The target is a thioredoxin domain-containing protein from Streptococcus.

Target sequence: MRPKEKETSMTFEEIVANFIPSSVAEVTSAIASGKDMIVFLGRSSCPYCRRFAPKLAQVATDNQKEVYFVDSENAADAAELAAFRENYQLVTVPALLVSYDQHQRAVCDSSLTPDDILAFLTRE

Starting nanobody, numbered sequentially rather than by an antibody scheme: QLQLVESGGGLVQAGGSLRLSCTASGSSDKMGWFRQGPGKEREFVAVIRSTEGSKYYVDSVKGRFTISRDNAKNTLYLQMNSLKSEDTAVYYCAAIRNGGVFEQYWGKGTRVTVSS

A model of the two together, with the target as the first chain:
Amino acid sequence: MRPKEKETSMTFEEIVANFIPSSVAEVTSAIASGKDMIVFLGRSSCPYCRRFAPKLAQVATDNQKEVYFVDSENAADAAELAAFRENYQLVTVPALLVSYDQHQRAVCDSSLTPDDILAFLTRE
Amino acid sequence: QLQLVESGGGLVQAGGSLRLSCTASGSSDKMGWFRQGPGKEREFVAVIRSTEGSKYYVDSVKGRFTISRDNAKNTLYLQMNSLKSEDTAVYYCAAIRNGGVFEQYWGKGTRVTVSS
């Protein structure tokens, strides 16, 4: 049984529960079909991801943005994940990828403020 | 925002040549060509980097296609020689800017049909 919780911290898993879990194949297919996409690539074992995810979740919730979460440690996706990361230059995690029509934008920067994240999630 | 407009597509007989152009509304770090044949996934054709002019091609077009760029006019070219029916596709221009934020832009495409 967990002792007193939550006012002190939220787990990465609790935070990403606000996002839609997705495979690389599903994200790739959605982007190819022209669906507007916001994709967060990260993992619970990464301290930068643990600091970034709360900021992203806050911004997404406040602005009614749907975020897809791809787990960078999902072994089932390993080969597709490597190709996906190379294609969008997602060199480190956390990574944030948005696709709007014929324009994709990506950034790997855990230091973005909530205002920076909002600016990135909205078109230019 | 970067706009890309392709031109130069058309109908050509096998063994013939076409030159595609892509005019960009501004500069970019890297430009390239992709194509999508009937019932196929979009595939890489060729890319050129702005600074050093390095060029890379998919194996199936090496020796037949030449990518080039006029930086002063922000225009990308694809010279396609010895065309084959399997080169039939919609050809898309793509551009990448990376000044800390990775950005990828696409044109709407130009159709190439190679008849036998």
């Amino acid at each position: 049984m967990r002792p007193k919780e939550k006012e002190t911290s939220m787990t990465f898993e609790e935070i990403v529960a606000n996002f839609i879990p997705s495979s690389v194949a599903e994200v790739t297919s959605a982007i190819a079909s022209g669906k507007d996409m916001i994709v967060f690539l990260g993992r619970s074992s990464c301290p930068y991801c643990r600091r970034f995810a709360p900021k992203l979740a806050q911004v997404a919730t406040d602005n009614q943005k749907e975020v897809y979460f791809v787990d960078s440690e999902n072994a089932a996706d390993a080969a597709e994940l490597a190709a996906f990361r190379e294609n969008y230059q997602l060199v480190t995690v956390p990574a944030l990828l948005v696709s709007y029509d014929q324009h994709q934008r990506a950034v790997c920067d855990s230091s973005l403020t909530p205002d920076d994240i909002l600016a990135f999630l909205t078109r230019e | 925002q970067l706009q890309l407009v392709e031109s130069g597509g058309g109908l050509v007989q096998a063994g013939g040549s076409l030159r595609l152009s892509c005019t960009a509304s501004g500069s970019s770090d890297k430009m390239g060509w992709f194509r999508q044949g009937p019932g196929k996934e979009r595939e890489f054709v060729a890319v050129i980097r702005s600074t050093e002019g390095s060029k890379y091609y998919v194996d199936s077009v090496k020796g037949r296609f030449t990518i080039s760029r006029d930086n002063a006019k922000n225009t990308l070219y694809l010279q396609m020689n010895s065309l084959k029916s399997e080169d039939t596709a919609v050809y898309y221009c793509a551009a990448i800017r990376n000044g800390g934020v990775f950005e990828q832009y696409w044109g709407k495409g130009t159709r190439v049909t190679v008849s036998s």

All structures and changes in binding described here are computed predictions, not laboratory measurements.

The first mutant carries Q104L. In the starting design, which serves as the reference, binder Q104 meets the target's own Q104, a strand residue, through backbone pairing and a further hydrogen bond. The mutant outperforms the start in silico and becomes the reference. Leucine keeps the backbone pairing, gives up the other bond and rests against Y88 on a target helix. Covering that aromatic ring with a nonpolar side chain is probably worth more than the lost polar contact.

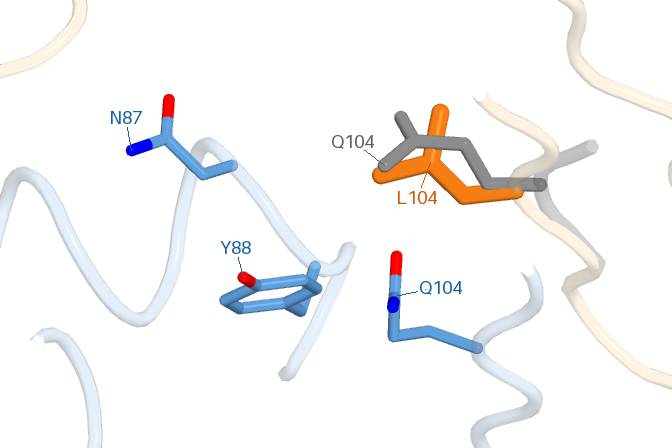
Q104L beside target N87, Y88 and Q104, with the old side chain gray, the new one orange and target residues blue. The close-ups each come from a single predicted structure, whose polar contacts are dashed; a bond that most other predictions lack is treated as absent in the text.

F102L alters a phenylalanine that touches target Y88, Q89 and A106 and pairs with the backbone of A106. In silico, this mutant underperforms the reference by a wide margin and is set aside. No reliable binding arrangement emerges. In this background, the smaller leucine may fill too little of the space between the target's helix and strand.

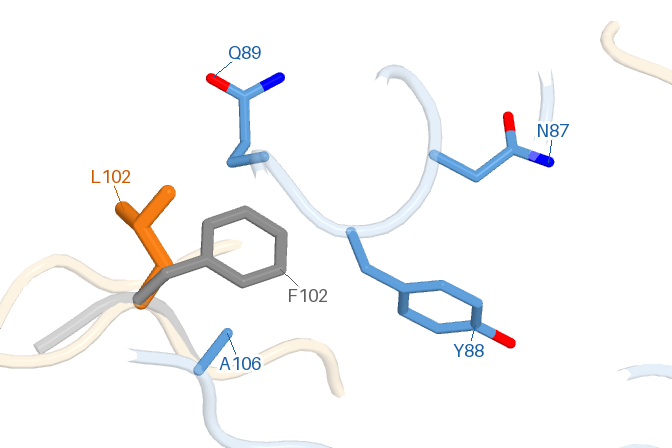
F102L laid onto the reference pose, near target Y88, Q89 and A106.

Y105D replaces a tyrosine that lies against target H103 and hydrogen-bonds to it. The result is a large computed loss, with no dependable placement of the nanobody, and the reference stands. Aspartate is short and charged, so it plausibly cannot replace the broad surface that a ring offers the histidine.

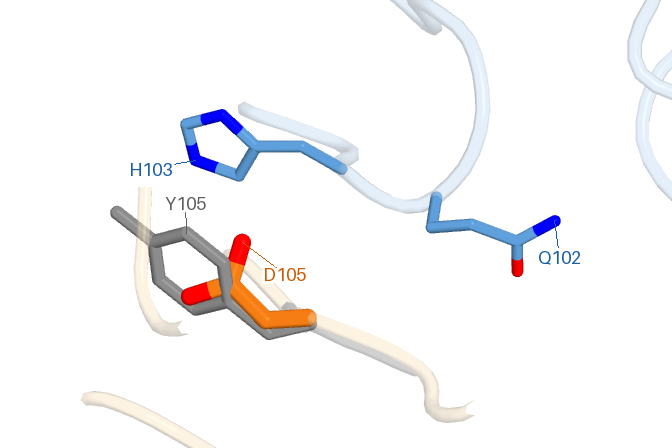
Y105D superimposed on the reference pose, with target Q102 and H103.

The next mutant combines V101F, F102L and Y105W. Beforehand, binder V101 touches target F120, binder F102 meets target Y88, Q89 and A106, and binder Y105 engages target H103. The combination far outperforms the reference in silico, and all three substitutions are carried forward.

Binder F101 now spans target R105 and V107 on the strand as well as F120 on a helix. Binder L102 keeps the old contacts except target Y88, while W105 lies on target H103 without the hydrogen bond. Elsewhere, framework residue F34 gains target N87, and E41 gains target E80 and A83. Binder E103 and W106 no longer press against target H103 and Q102, respectively. The larger aromatics may compensate for a leucine that fares badly alone, but no single substitution can be given the credit.

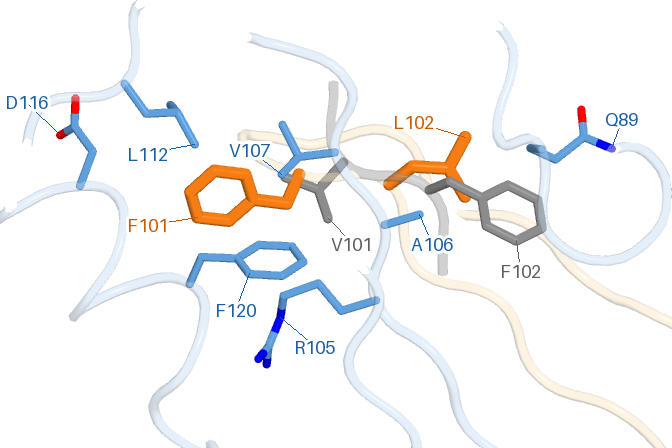
V101F and F102L among target Q89, R105, A106, V107 and F120.

F101E and E103T together change the ring that covers target R105, V107 and F120 and the glutamate that forms a salt bridge with target R105 and a hydrogen bond with H103. This pair underperforms severely in silico and is dropped. The predicted complex is uncertain. Placing a charge on a largely nonpolar patch and removing the arginine's existing partner could each contribute.

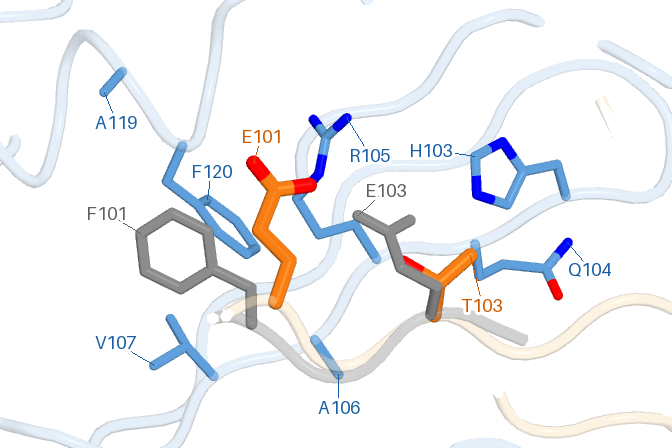
F101E and E103T overlaid on the reference pose, near target H103, R105, V107 and F120.

L104R exchanges the leucine that rests on target Y88 and pairs with the backbone of target Q104. The mutant falls far below the reference in silico, so leucine stays. Its contacts cannot be assigned with confidence, but a long, charged side chain may be costly to bury beside the tyrosine.

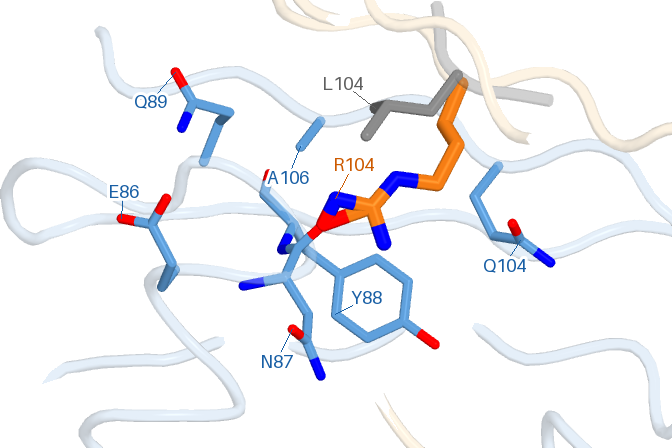
L104R with target N87, Y88, Q89 and Q104.

F101Q, L102Y and E103Y alter consecutive binder residues. The first covers the target patch around F120, the second touches target Q89 and A106, and the third pairs its charge with target R105. Marked underperformance follows in silico, and none is kept. With no trustworthy structure, the possible causes remain entangled: less nonpolar surface, a bulkier residue at 102 and a missing salt bridge.

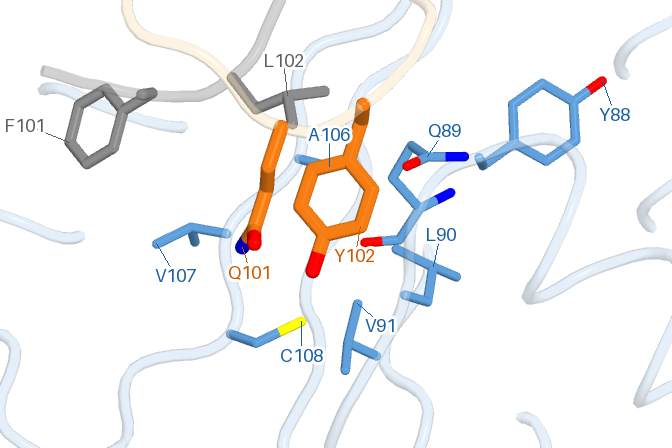
F101Q and L102Y laid onto the reference pose, near target Y88, Q89, A106 and V107.

Another mutant brings together F101L, L102E and L104G, at positions whose target partners include F120, A106 and Y88, respectively. It greatly underperforms in silico, leaving the reference unchanged. The nanobody finds no well-defined position. All three substitutions reduce nonpolar surface, and glycine may also loosen the backbone that pairs with the target strand.

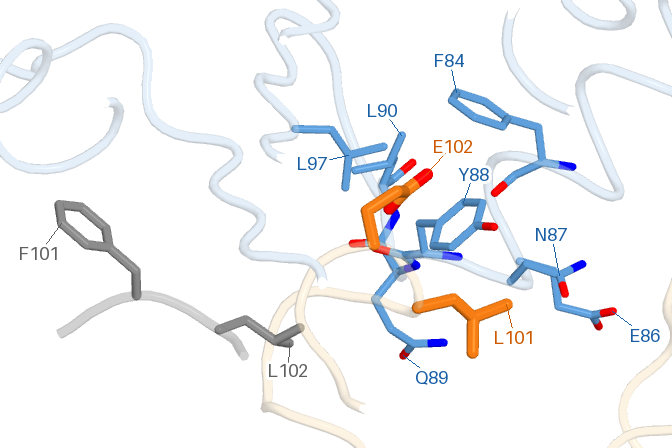
F101L and L102E superimposed on the reference pose, with target N87, Y88, Q89 and L90.

L104P and W105Y change the leucine that meets target Y88 and Q104 and the tryptophan on target H103. The reference far outperforms this mutant in silico and is retained. No convincing complex is predicted. Tyrosine at 105 supports binding in the earlier models, so suspicion falls on proline, which lacks an amide hydrogen and suits strand pairing poorly, although its effect is not isolated.

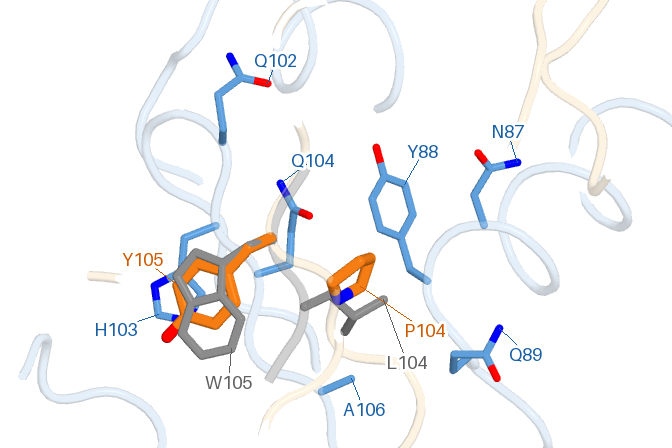
L104P and W105Y overlaid on the reference pose, beside target Y88, H103 and Q104.

L104S alone puts a small polar residue in place of the leucine against target Y88. It underperforms heavily in silico and is discarded. The binding geometry is unresolved. Since serine can still make backbone hydrogen bonds, the loss suggests that this position also needs a side chain of sufficient size.

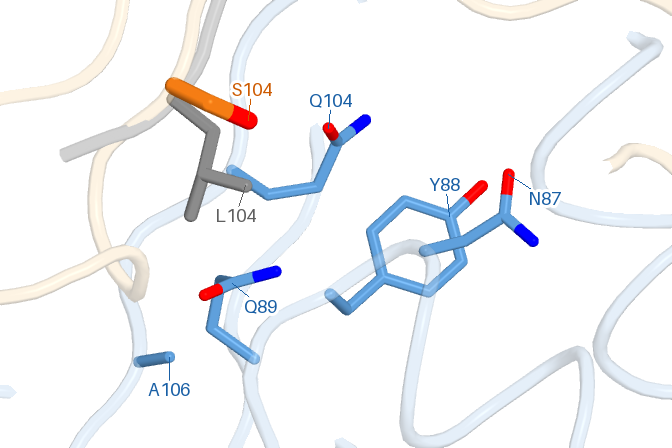
L104S laid onto the reference pose, near target Y88, Q104 and A106.

F101I with L102F moves the aromatic ring one place along the binder. In the reference, F101 covers target R105, V107 and F120, and L102 touches target Q89 and A106. The mutant underperforms in silico and is not adopted. Binder F102 regains target Y88, but I101 reaches only F120, and the framework contacts with target E80, A83 and N87 disappear. A ring at 102 apparently does not repay the narrower coverage at 101.

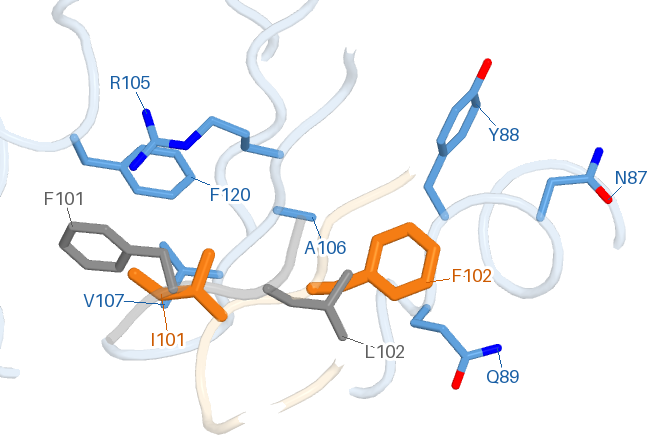
F101I and L102F among target Y88, Q89, R105, V107 and F120.

F101L and E103M alter both the ring lying against target R105, V107 and F120 and the acid bonded to target R105 and H103. In silico the mutant trails far behind, and the reference holds. No secure docking is found. Methionine has roughly the reach of glutamate without its charge, and leucine lacks phenylalanine's flat face, so nonpolar character alone seems insufficient for this pair of positions.

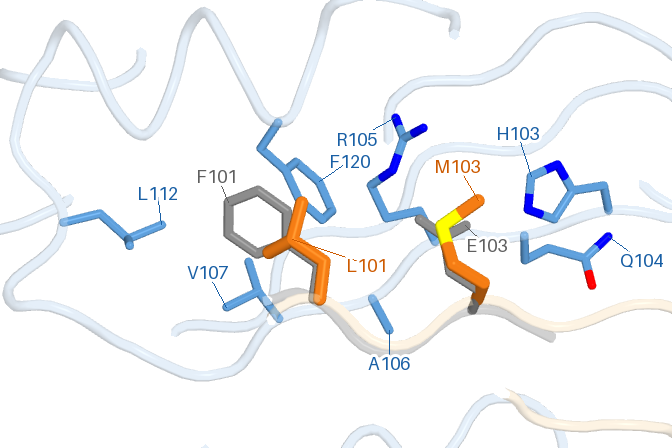
F101L and E103M superimposed on the reference pose, with target H103, R105, V107 and F120.

E103L and W105K replace two binder residues that engage target H103, the glutamate also pairing with target R105. This mutant sharply underperforms in silico and is rejected. Its contacts are uncertain, but it removes an aromatic surface and makes the segment more positive, which probably suits the nearby target arginine poorly.

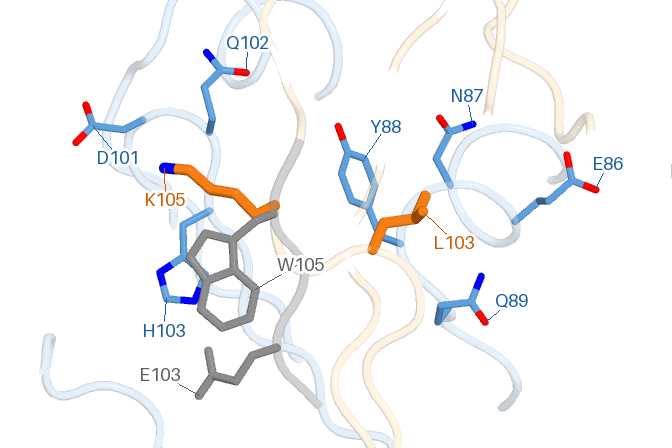
E103L and W105K overlaid on the reference pose, near target Y88, Q102 and H103.

L104H introduces a polar ring where leucine touches target Y88. The computed outcome is much poorer than that of the reference, which keeps its leucine. No reliable arrangement is available to explain why. Glutamine is tolerated here in the starting design, so polarity is unlikely to be the whole reason, and the rigid shape of histidine may matter too.

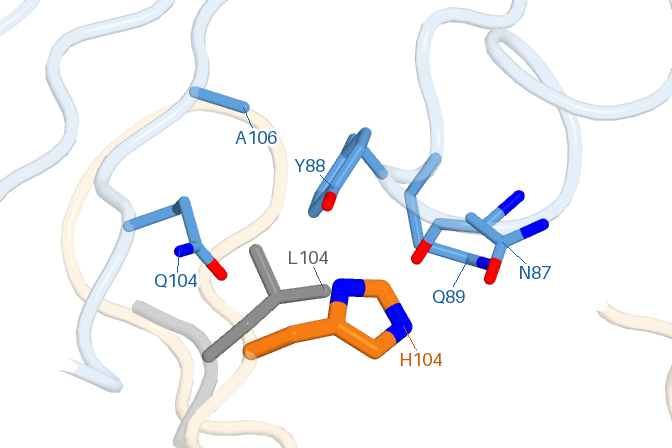
L104H laid onto the reference pose, beside target N87, Y88 and Q104.

G100V is next combined with E103D. Binder G100 has no persistent contact with the target, whereas E103 hydrogen-bonds to target H103 and lies along R105, forming a salt bridge. The mutant outperforms the reference in silico and takes its place. Binder D103 keeps the hydrogen bond and salt bridge, but now nestles against target H103 instead of R105. V100 makes no lasting contact either. The shorter acid may fit better, or valine may stiffen the binder loop; the contacts do not settle which substitution helps.

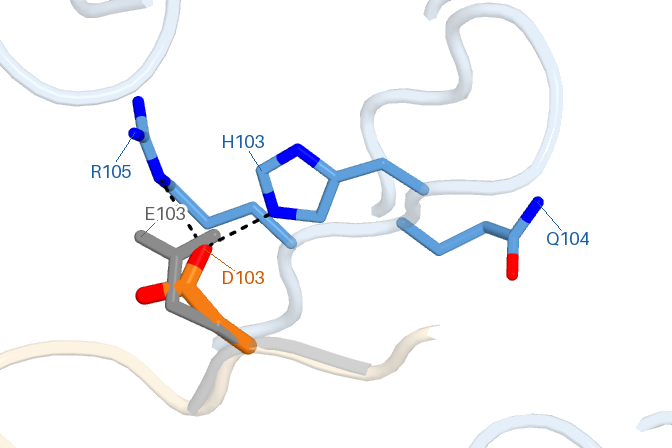
E103D with target H103, Q104 and R105.

L102Y and D103Y replace the leucine against target Q89 and A106 and the aspartate that engages target H103 and R105. The double mutant underperforms drastically in silico and is left behind. It has no clearly predicted binding mode. As in the earlier mutant with these two tyrosines, crowding and loss of the salt bridge are plausible causes that cannot be separated.

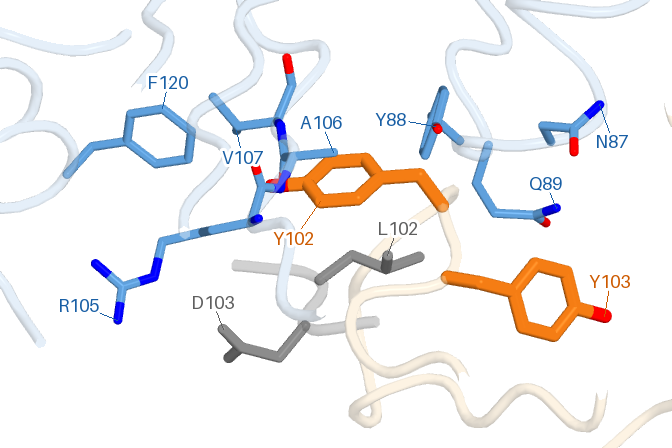
L102Y and D103Y superimposed on the reference pose, near target Y88, Q89, R105 and A106.

F101V restores the starting residue at a position where phenylalanine now touches target R105, V107, L112 and F120. In silico it underperforms by a large margin, and phenylalanine is retained. Valine reaches only target F120. In addition, binder F44 loses its backbone hydrogen bond to target E86, and binder W106 loses contact with target Y88. This single substitution isolates the value of the ring, which appears both to cover the patch and to help seat the rest of the nanobody.

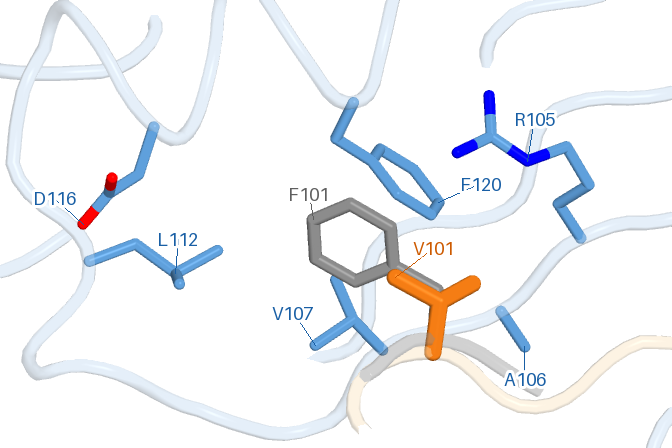
F101V among target R105, V107, L112 and F120.

The best design overall is therefore the reference established by G100V and E103D. It carries G100V, V101F, F102L, E103D, Q104L and Y105W, far outperforms the starting nanobody in silico, and has a confidently predicted interface.

Its sequence: QLQLVESGGGLVQAGGSLRLSCTASGSSDKMGWFRQGPGKEREFVAVIRSTEGSKYYVDSVKGRFTISRDNAKNTLYLQMNSLKSEDTAVYYCAAIRNGVFLDLWWGKGTRVTVSS

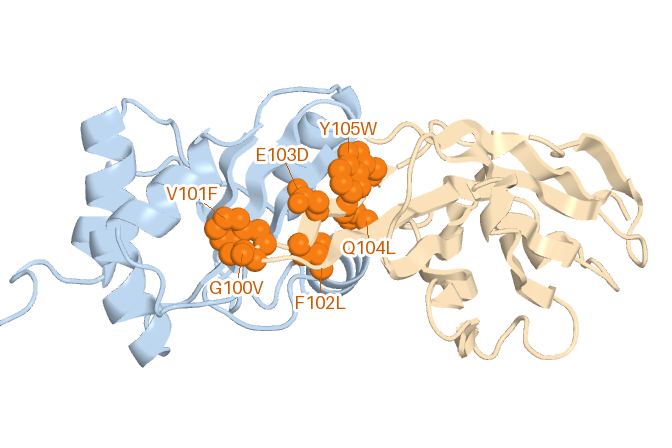
The whole final complex, with the target pale blue, the binder pale orange and side chains that differ from the start as orange spheres.

Against this target, the predictions favor a binder whose residues 101 to 106 run alongside the target strand, with the backbones of binder 102, 104 and 106 bonded to target A106, Q104 and Q102. Position 101 does best with a broad aromatic side chain, phenylalanine, spanning target R105, V107, L112 and F120. Position 102 takes a nonpolar residue against target Q89 and A106, although leucine succeeds only in company with F101 and W105. Position 103 favors an acid facing target R105 and H103; every mutant lacking one fares badly, though each also has other substitutions. Position 104 prefers leucine against target Y88, and 105 an aromatic ring against target H103.

Residues that are never varied complete the modelled interface. Binder F34, R42, F44 and W106 meet the target helix at E86 to Y88, binder I96 touches target Q89, and binder E41 lies against target A83 and E80 despite the like charge of the latter.

The predictions argue against shrinking 101 to valine, placing arginine, serine or histidine at 104, or putting aspartate at 105. On the weaker evidence of combined substitutions, they also disfavor polar or aliphatic residues at 101, tyrosine or glutamate at 102, a neutral residue at 103, glycine or proline at 104, and lysine at 105.